A leucine on a strand of the bacterial ribonuclease VapC offers a binder a patch of hydrocarbon, with prolines nearby and charged side chains around the edges. Here an 85-residue helical minibinder is set against that surface. All the complexes are computer models, and every binding outcome is a prediction drawn from them rather than a measurement.

Target: MPARRRSLLDSFAMLAFLNKERGFEKVKSLLRAAEASSEPLLMNEINIGEVYYVTAKDRSVERAEEFLHRLETLPILPVSNSFADVLEAARIKARFPISYADAFVVATAVRMNAAIVTGDPEFQSVPHLVTIVWL

Starting binder: VSEVVRRLEAYVERLIARGAKFIKDEMALREFTWRLRYSARKMRRLAERLRREYGEGAELSDEEVRGFLREANGIFEQWKARAAQ

Here is the predicted structure of the unmutated complex.
């Protein structure tokens, strides 16, 4: 039986969950499973920051702060980035036509042997590097 | 601020300090720390909800505190066992 990979949420997945958009039910299911097993989902701090500024610009700073408070009670482990981690993301950015933020997701997934949970079609350009769970 | 919650948070910090003595992997220590603090944050949120619903004197029940202790101690023992390997 294949071992269950950790799940790494990108900004797309988090926004889908927060706004109840396409992929909401899948992310909700993953969060419920993480709570029941006590094994949190993962999310890179760069992508948490991305959700913050997207929410602040689209809604308000108050809503972005509410997101941070809510995040504290969700079973999601924030993943920090050392300078070595930044350089690995940069190397991926240099090789593939993806945004820098998405390169951090890819680098984190490789480093942590995690599956990327996303609906962002940009990740179609890296199918052989990582496992993707499409929303 | 709930005195019960303050004591639970202090307990978590003592467990974290103890775990830091034997958890050498940085990512492992971050996850261990996060899981313990997450457990305490859930109790703080519950205590806040109880006070909103039942008044400023409401506190966590003995069973809620025992559930927290089982969870926090379980996390600690899980990571201690991993470090012994």
């Amino acid at each position: 039986m294949p071992a269950r990979r950790r799940s790494l949420l990108d900004s797309f997945a988090m926004l889908a969950f927060l706004n109840k958009e396409r992929g909401f039910e899948k992310v909700k299911s993953l969060l419920r499973a993480a709570e029941a097993s006590s094994e949190p989902l993962l999310m890179n701090e760069i992508n948490i920051g991305e959700v913050y500024y997207v929410t602040a610009k689209d809604r308000s700073v108050e809503r972005a702060e509410e997101f941070l408070h809510r995040l504290e009670t969700l079973p999601i482990l924030p993943v920090s980035n050392s300078f070595a981690d930044v350089l690995e993301a940069a190397r991926i950015k240099a090789r593939f036509p993806i945004s820098y933020a998405d390169a951090f997701v890819v680098a984190t997934a490789v480093r942590m042997n995690a599956a990327i949970v996303t609906g962002d079609p940009e990740f179609q350009s890296v199918p052989h590097l990582v496992t993707i769970v499409w929303l | 601020v709930s005195e019960v919650v303050r004591r639970l948070e202090a307990y978590v910090e003592r467990l974290i300090a103890r775990g830091a003595k034997f958890i050498k992997d940085e990512m492992a220590l971050r996850e261990f720390t996060w899981r313990l603090r997450y457990s305490a944050r859930k109790m703080r949120r519950l205590a806040e909800r109880l006070r909103r619903e039942y008044g400023e004197g409401a506190e966590l029940s003995d069973e809620e505190v025992r559930g927290f202790l089982r969870e926090a101690n379980g996390i600690f023992e899980q990571w201690k066992a991993r470090a012994a390997q």

The binder meets VapC with its second helix. In the middle, binder Trp34 lies against target Pro40, Pro75, Ile76 and Leu77, while binder Tyr38 rests on target Glu35, Thr73, Leu74 and Pro75. Mostly charged residues flank them. Each variant is built on the current lead, the best design so far, and compared with it. Replacements always refer to the binder.

## Variant 1: the charged flank

Arg35His/Arg41Phe/Lys42Asp/Arg45Tyr is predicted to impair binding severely. In the starting design, binder Arg35 and Arg41 hydrogen-bond to the backbone of target Ser38 and Glu72, respectively. Binder Lys42 forms a salt bridge with target Glu35, and binder Arg45 leans on target Thr73.

The variant cannot be placed with confidence, so its contacts are unknown. Removing so much positive charge and putting an aspartate near a target glutamate could both plausibly hurt.

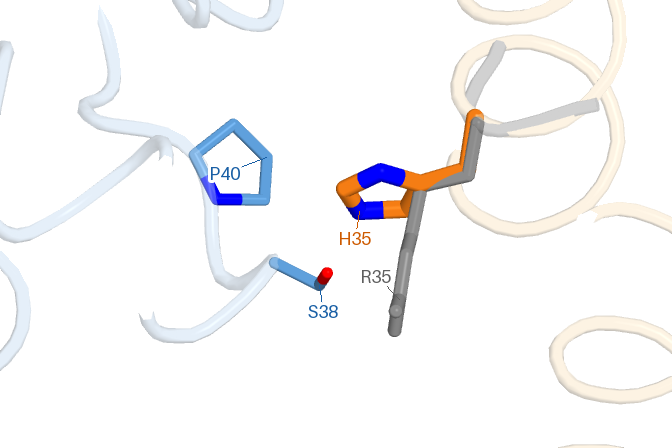
Arg35His near target Ser38 and Pro40, overlaid on the earlier pose, with the old side chain gray, the new one orange and target residues blue. Throughout, dashed lines are the polar contacts of just the one model drawn; the discussion ignores those that don't recur across predictions.

## Variant 2: more hydrocarbon

The calculation strongly disfavors Met27Trp/Arg30Leu/Glu31Leu/Arg41Met. Binder Met27 originally touches target Leu77 and Met112. Binder Arg30 pairs with target Glu45 and hydrogen-bonds to the backbone of target Pro78, while binder Glu31 pairs with target Arg6 and lies against Leu77.

No reliable pose emerges. Hydrophobic side chains might seem a natural match for Leu77, but they cannot reproduce these salt bridges, or the backbone bond made by binder Arg41.

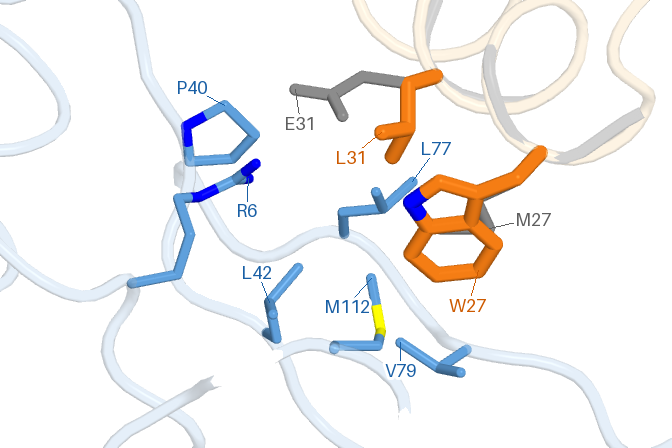
Met27Trp and Glu31Leu, overlaid on the earlier pose, near target Arg6, Leu77 and Met112.

## Variant 3: neighboring charges

With Arg30Ile/Glu31Gln, predicted binding falls sharply, and the model settles on no trustworthy complex. Glutamine keeps roughly the shape of binder Glu31 but lacks the charge that attracts target Arg6. Isoleucine offers nothing polar to target Glu45 or the Pro78 backbone. Either loss could be responsible.

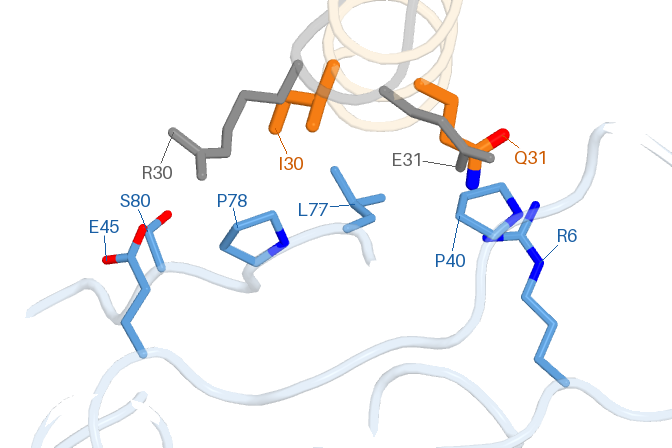
Glu31Gln and Arg30Ile near target Arg6, Glu45, Leu77 and Pro78.

## Variant 4: acids on the second helix

Met27Glu/Ala47Asp is predicted to improve binding greatly. Binder position 27 gives up its contact with target Leu77 and Met112 and forms a salt bridge with target Arg111, although it also comes near the like charge of target Asp85. Binder position 47 has no lasting contact before or after.

Elsewhere, binder Arg30 settles against target Ser80. Binder Arg35 trades its packing on target Ser38 for a salt bridge with target Glu39, drawing close to the positive Arg6. The pairing with Arg111 is the likeliest source of the gain, though neither replacement is tested alone. Both carry forward in the current lead.

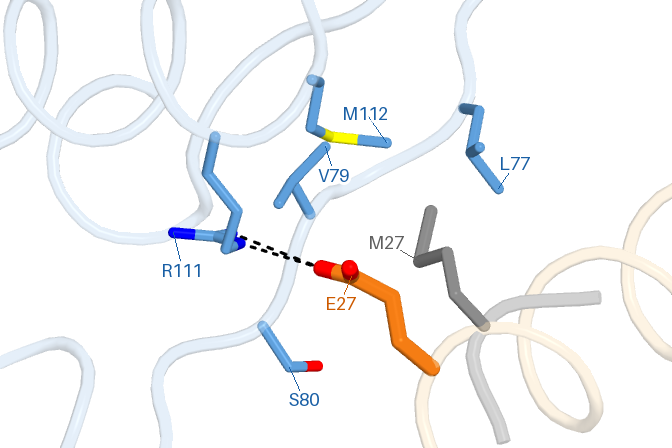
Met27Glu among target Leu77, Arg111 and Met112.

## Variant 5: valine and basic side chains

Glu31Arg/Tyr38Val/Lys42Arg/Arg45His is heavily disfavored by the calculation. Besides its broad packing, binder Tyr38 hydrogen-bonds to target Glu35 and the backbone of target Thr73. Valine is too short to cover that surface and has no hydroxyl, while arginine at binder position 31 would face another arginine, target Arg6. Without a dependable pose, the milder changes at 42 and 45 cannot be judged.

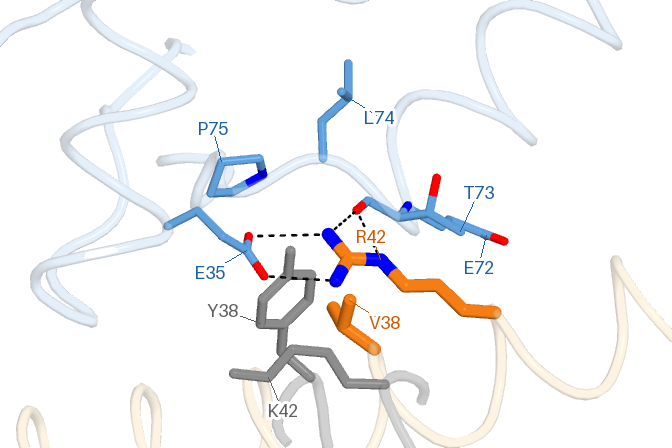
Tyr38Val and Lys42Arg near target Glu35, Thr73, Leu74 and Pro75.

## Variant 6: arginines 35 and 45

Arg35Glu/Arg45His is predicted to impair binding substantially. In the current lead, binder Arg35 bonds to the backbone of target Ser38, pairs with Glu39 and rests on Pro40. Glutamate there only grazes Ser38.

Binder His45 keeps the contact with target Thr73, adds one with His69 and hydrogen-bonds to Glu72, which binder Arg41 now packs against too. Farther along the helix, however, binder Glu27 loses target Arg111 and binder Arg30 leaves target Ser80. The losses appear to outweigh the gains around the histidine.

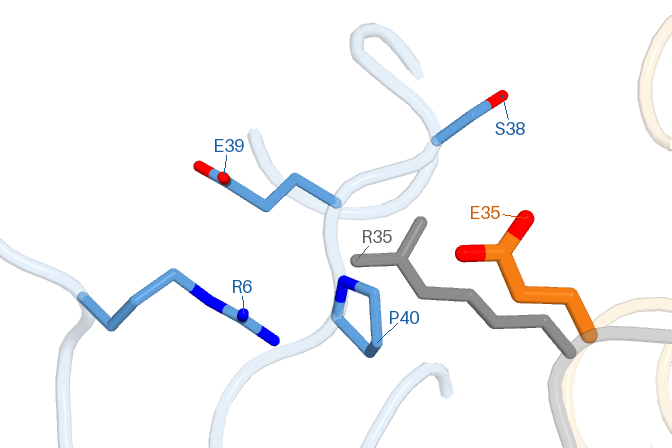
Arg35Glu beside target Arg6, Ser38, Glu39 and Pro40.

## Variant 7: moving a tyrosine

For Tyr38Leu/Arg45Tyr, the calculation predicts much weaker binding and finds no convincing pose. Leucine is hydrophobic, but it has neither the flat ring nor the hydroxyl that binder Tyr38 presents to target Glu35 and the Thr73 to Pro75 stretch. A tyrosine two turns away, replacing the arginine on target Thr73, apparently does not compensate.

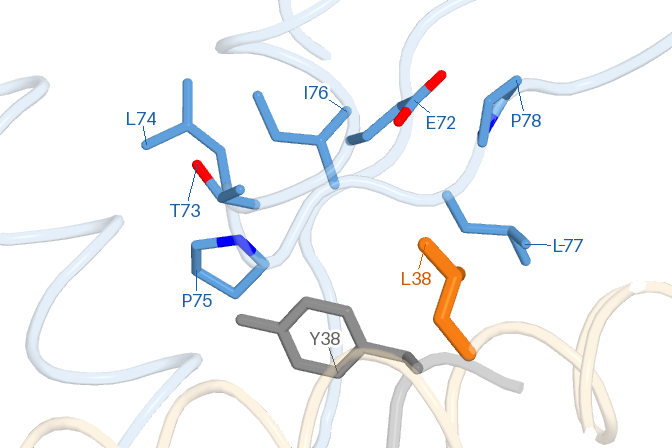
Tyr38Leu near target Thr73, Leu74 and Pro75.

## Variant 8: alanines and phenylalanines

Arg7Ala/Glu27Phe/Arg30Ala/Trp79Phe is predicted to impair binding. Binder Phe27 nestles against target Leu42, Leu77 and Met112, at the cost of the salt bridge with Arg111. Binder Ala30 only brushes target Leu77, where the arginine reached Ser80, and binder Arg35 moves away from target Glu39 and Arg6. Binder positions 7 and 79 stay off the interface.

As with the original methionine, hydrophobic packing at 27 seems to be worth less than the charge pair, although shortening Arg30 may share the blame.

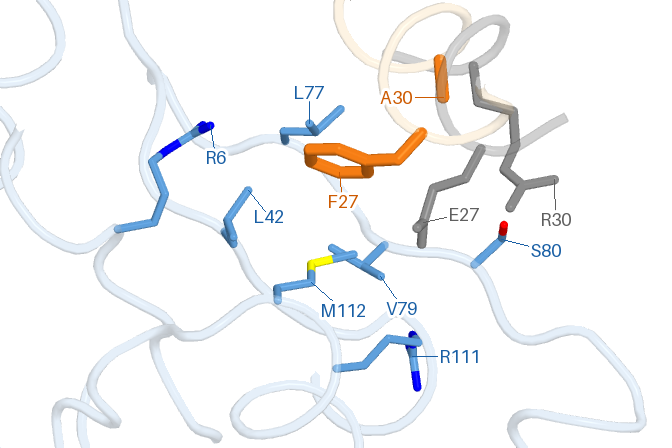
Glu27Phe and Arg30Ala near target Leu42, Leu77, Ser80, Arg111 and Met112.

## Variant 9: histidine and methionine

The calculation comes down firmly against Arg35His/Tyr38Met, leaving its placement uncertain. Histidine is shorter than arginine and usually neutral, so it may not reach the loop from target Ser38 to Pro40. Methionine can mold itself to a surface, but it cannot donate a hydrogen bond to target Glu35 as tyrosine does.

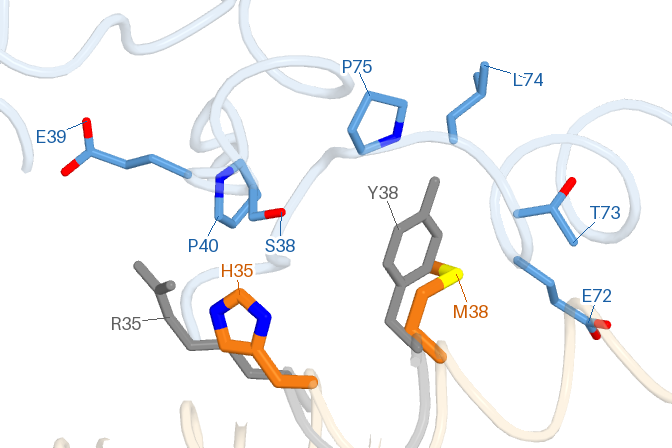
Tyr38Met and Arg35His near target Ser38, Glu39, Pro40, Thr73 and Pro75.

## Variant 10: lysines at 31 and 38

Glu31Lys/Arg35Asn/Tyr38Lys/Arg45Tyr brings a large drop in predicted binding. Binder Lys38 could in principle pair with target Glu35, but it would be a thin substitute for a ring against target Leu74 and Pro75. Binder Lys31 reverses the charge facing target Arg6, and binder Asn35 has little of arginine's reach. With no credible complex to inspect, these remain inferences.

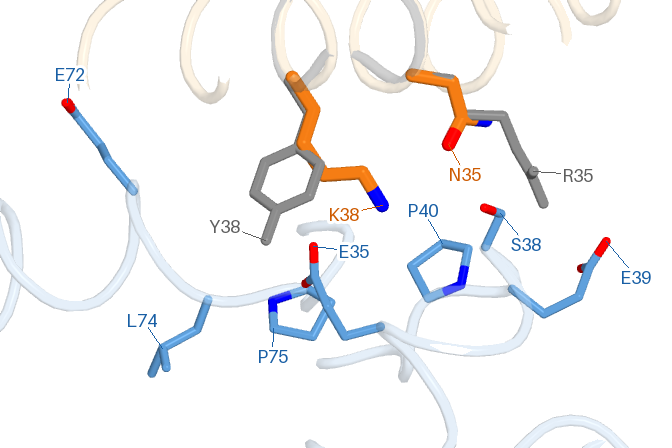
Tyr38Lys and Arg35Asn, overlaid on the earlier pose, near target Glu35, Ser38, Pro40 and Pro75.

## Variant 11: a proline in the helix

Glu27Asp/Glu31Pro/Arg35His/Tyr38Trp is strongly disfavored, with no well-defined docking in the model. Proline removes the binder's partner for target Arg6 and may also bend the helix that carries the interface. Aspartate has less reach toward target Arg111, and the two new rings may fit poorly where binder Arg35 and Tyr38 sat.

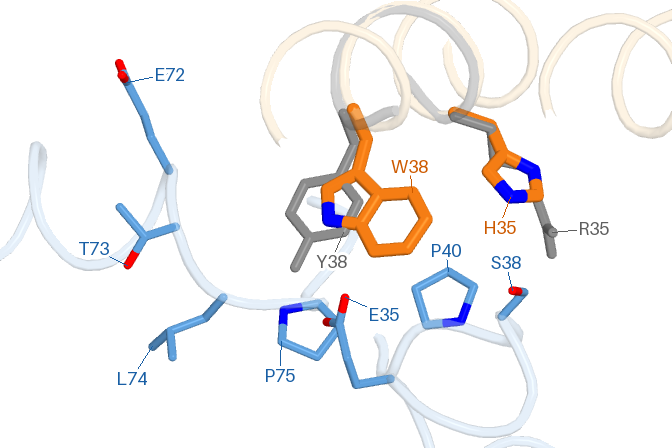
Tyr38Trp and Arg35His, overlaid on the earlier pose, near target Glu35, Ser38, Pro40 and Pro75.

## Variant 12: the central rings

Binding is predicted to suffer badly with Arg30Tyr/Glu31Gln/Trp34Gly/Tyr38Val. In the current lead, binder Trp34 spreads across target Pro40 and the run from Pro75 to Pro78. Glycine leaves that surface bare and tends to loosen helices, while valine strips away the neighboring ring. The model can no longer position the binder reliably, probably reflecting the lost core along with the missing charges at 30 and 31.

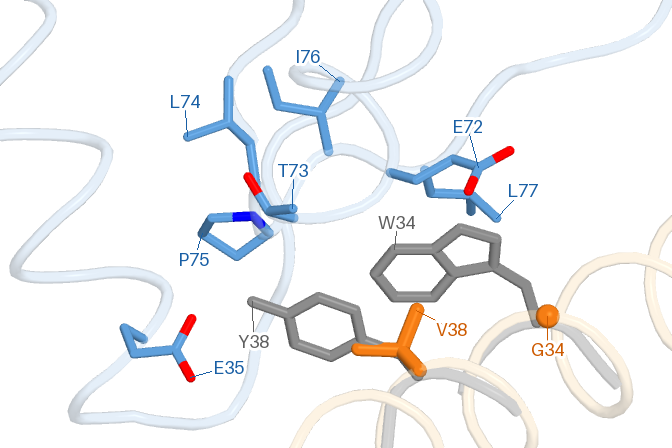
Tyr38Val and Trp34Gly near target Glu35, Pro75, Ile76 and Leu77.

## Variant 13: neutral side chains

Glu27Thr/Glu31Leu/Arg35Gly/Arg41Gln is disfavored by the calculation. The binder shifts on the target, with Thr27 just skimming target Met112 and Gly35 scarcely meeting target Ser38. Binder Leu31 lies against target Arg6 and Pro40, but the salt bridges from 27 and 31 are gone. Binder Gln41 preserves the bond to the backbone of target Glu72, so that contact does not require arginine.

Binder Trp34 and Tyr38 now touch target Ser38, while Trp34 loses target Pro78 and binder Arg30 loses target Ser80. Binder Lys42 swaps its salt bridge with target Glu35 for a backbone hydrogen bond. The new packing seems not to repay the lost charge pairs.

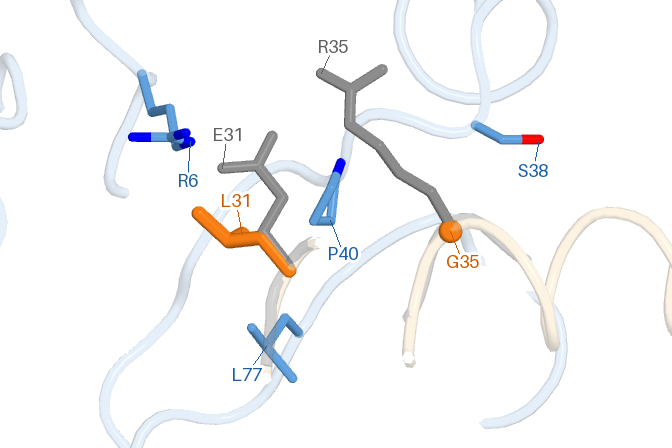
Glu31Leu and Arg35Gly near target Arg6, Ser38, Pro40 and Leu77, with the old binder overlaid on the new pose.

## Variant 14: across the helices

Arg18Glu/Tyr54Leu/Ala72Val/Trp79Phe is predicted to improve binding. These binder positions span all three helices, and none keeps in contact with the target before or after. Binder Arg30 stops packing on target Ser80, though a hydrogen bond links them, and binder Arg35 parts from both target Glu39 and the like-charged Arg6.

The contacts do not explain the gain, which might come from the binder's internal packing or overall charge. All four replacements join the current lead.

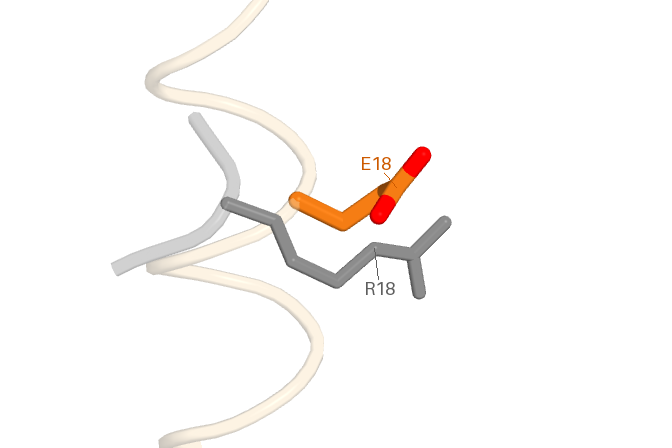
Arg18Glu on the binder, with no target residue close enough to draw.

## Variant 15: arginine at 27, tryptophan at 38

Glu27Arg/Glu31Leu/Tyr38Trp/Arg45Met is predicted to impair binding markedly, and no secure pose is found. Binder Arg27 would confront target Arg111, while binder Leu31 cannot pair with target Arg6. Tryptophan keeps position 38 aromatic, but it is bulkier and holds its hydrogen-bond donor in a different place. The effect of methionine near target Thr73 cannot be separated from these.

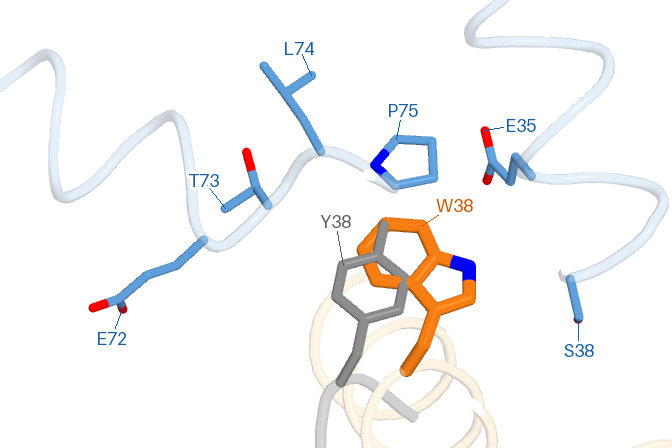
Tyr38Trp near target Glu35, Thr73, Leu74 and Pro75.

## Variant 16: positions 31 and 35

The calculation disfavors Glu31Leu/Arg35Gln by a wide margin. Binder Leu31 touches target Pro40 instead of pairing with Arg6 and resting on Leu77. Binder Gln35 keeps the bond to the Ser38 backbone but no longer lies on Pro40.

The disturbance spreads: binder Glu27, Arg30 and Trp34 lose target Arg111, Ser80 and Pro78, respectively. This suggests that the original pair helps seat that end of the helix.

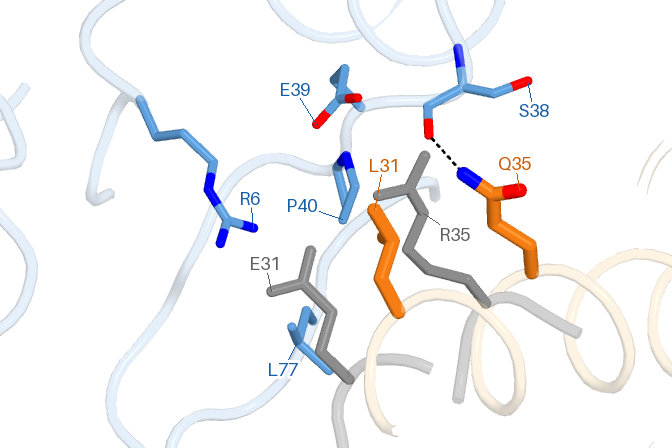
Glu31Leu and Arg35Gln near target Arg6, Ser38, Pro40 and Leu77.

## What this target wants

The best design is variant 14, which carries Arg18Glu/Met27Glu/Ala47Asp/Tyr54Leu/Ala72Val/Trp79Phe. Its modeled interface is confident, and it is predicted to bind far better than the start.

Final binder: VSEVVRRLEAYVERLIAEGAKFIKDEEALREFTWRLRYSARKMRRLDERLRRELGEGAELSDEEVRGFLREVNGIFEQFKARAAQ

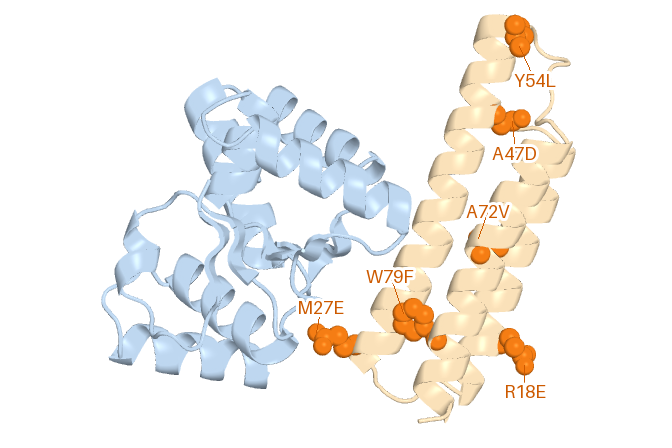
The final complex, with the target pale blue, the binder pale orange and side chains that differ from the start as orange spheres.

The predictions favor an aromatic center: binder Trp34 over target Pro40 and Pro75 to Pro78, and binder Tyr38 supplying both a ring for packing and a hydrogen bond to target Glu35. Every variant that replaces Tyr38 loses a confident pose, though always in company with other changes.

Around that center, they favor long, complementary polar side chains. Glutamates at binder positions 27 and 31 meet target Arg111 and Arg6, and binder Lys42 meets target Glu35. Binder arginines at 30, 35, 41 and 45 reach target Ser80, the Ser38 backbone, the Glu72 backbone and Thr73, respectively. Since replacements always come in groups, the weight of each position is uncertain.

The calculations argue against shrinking the central rings, putting positive charge at 27 or 31, shortening Arg35, or trading the flanking salt bridges for hydrophobic contact.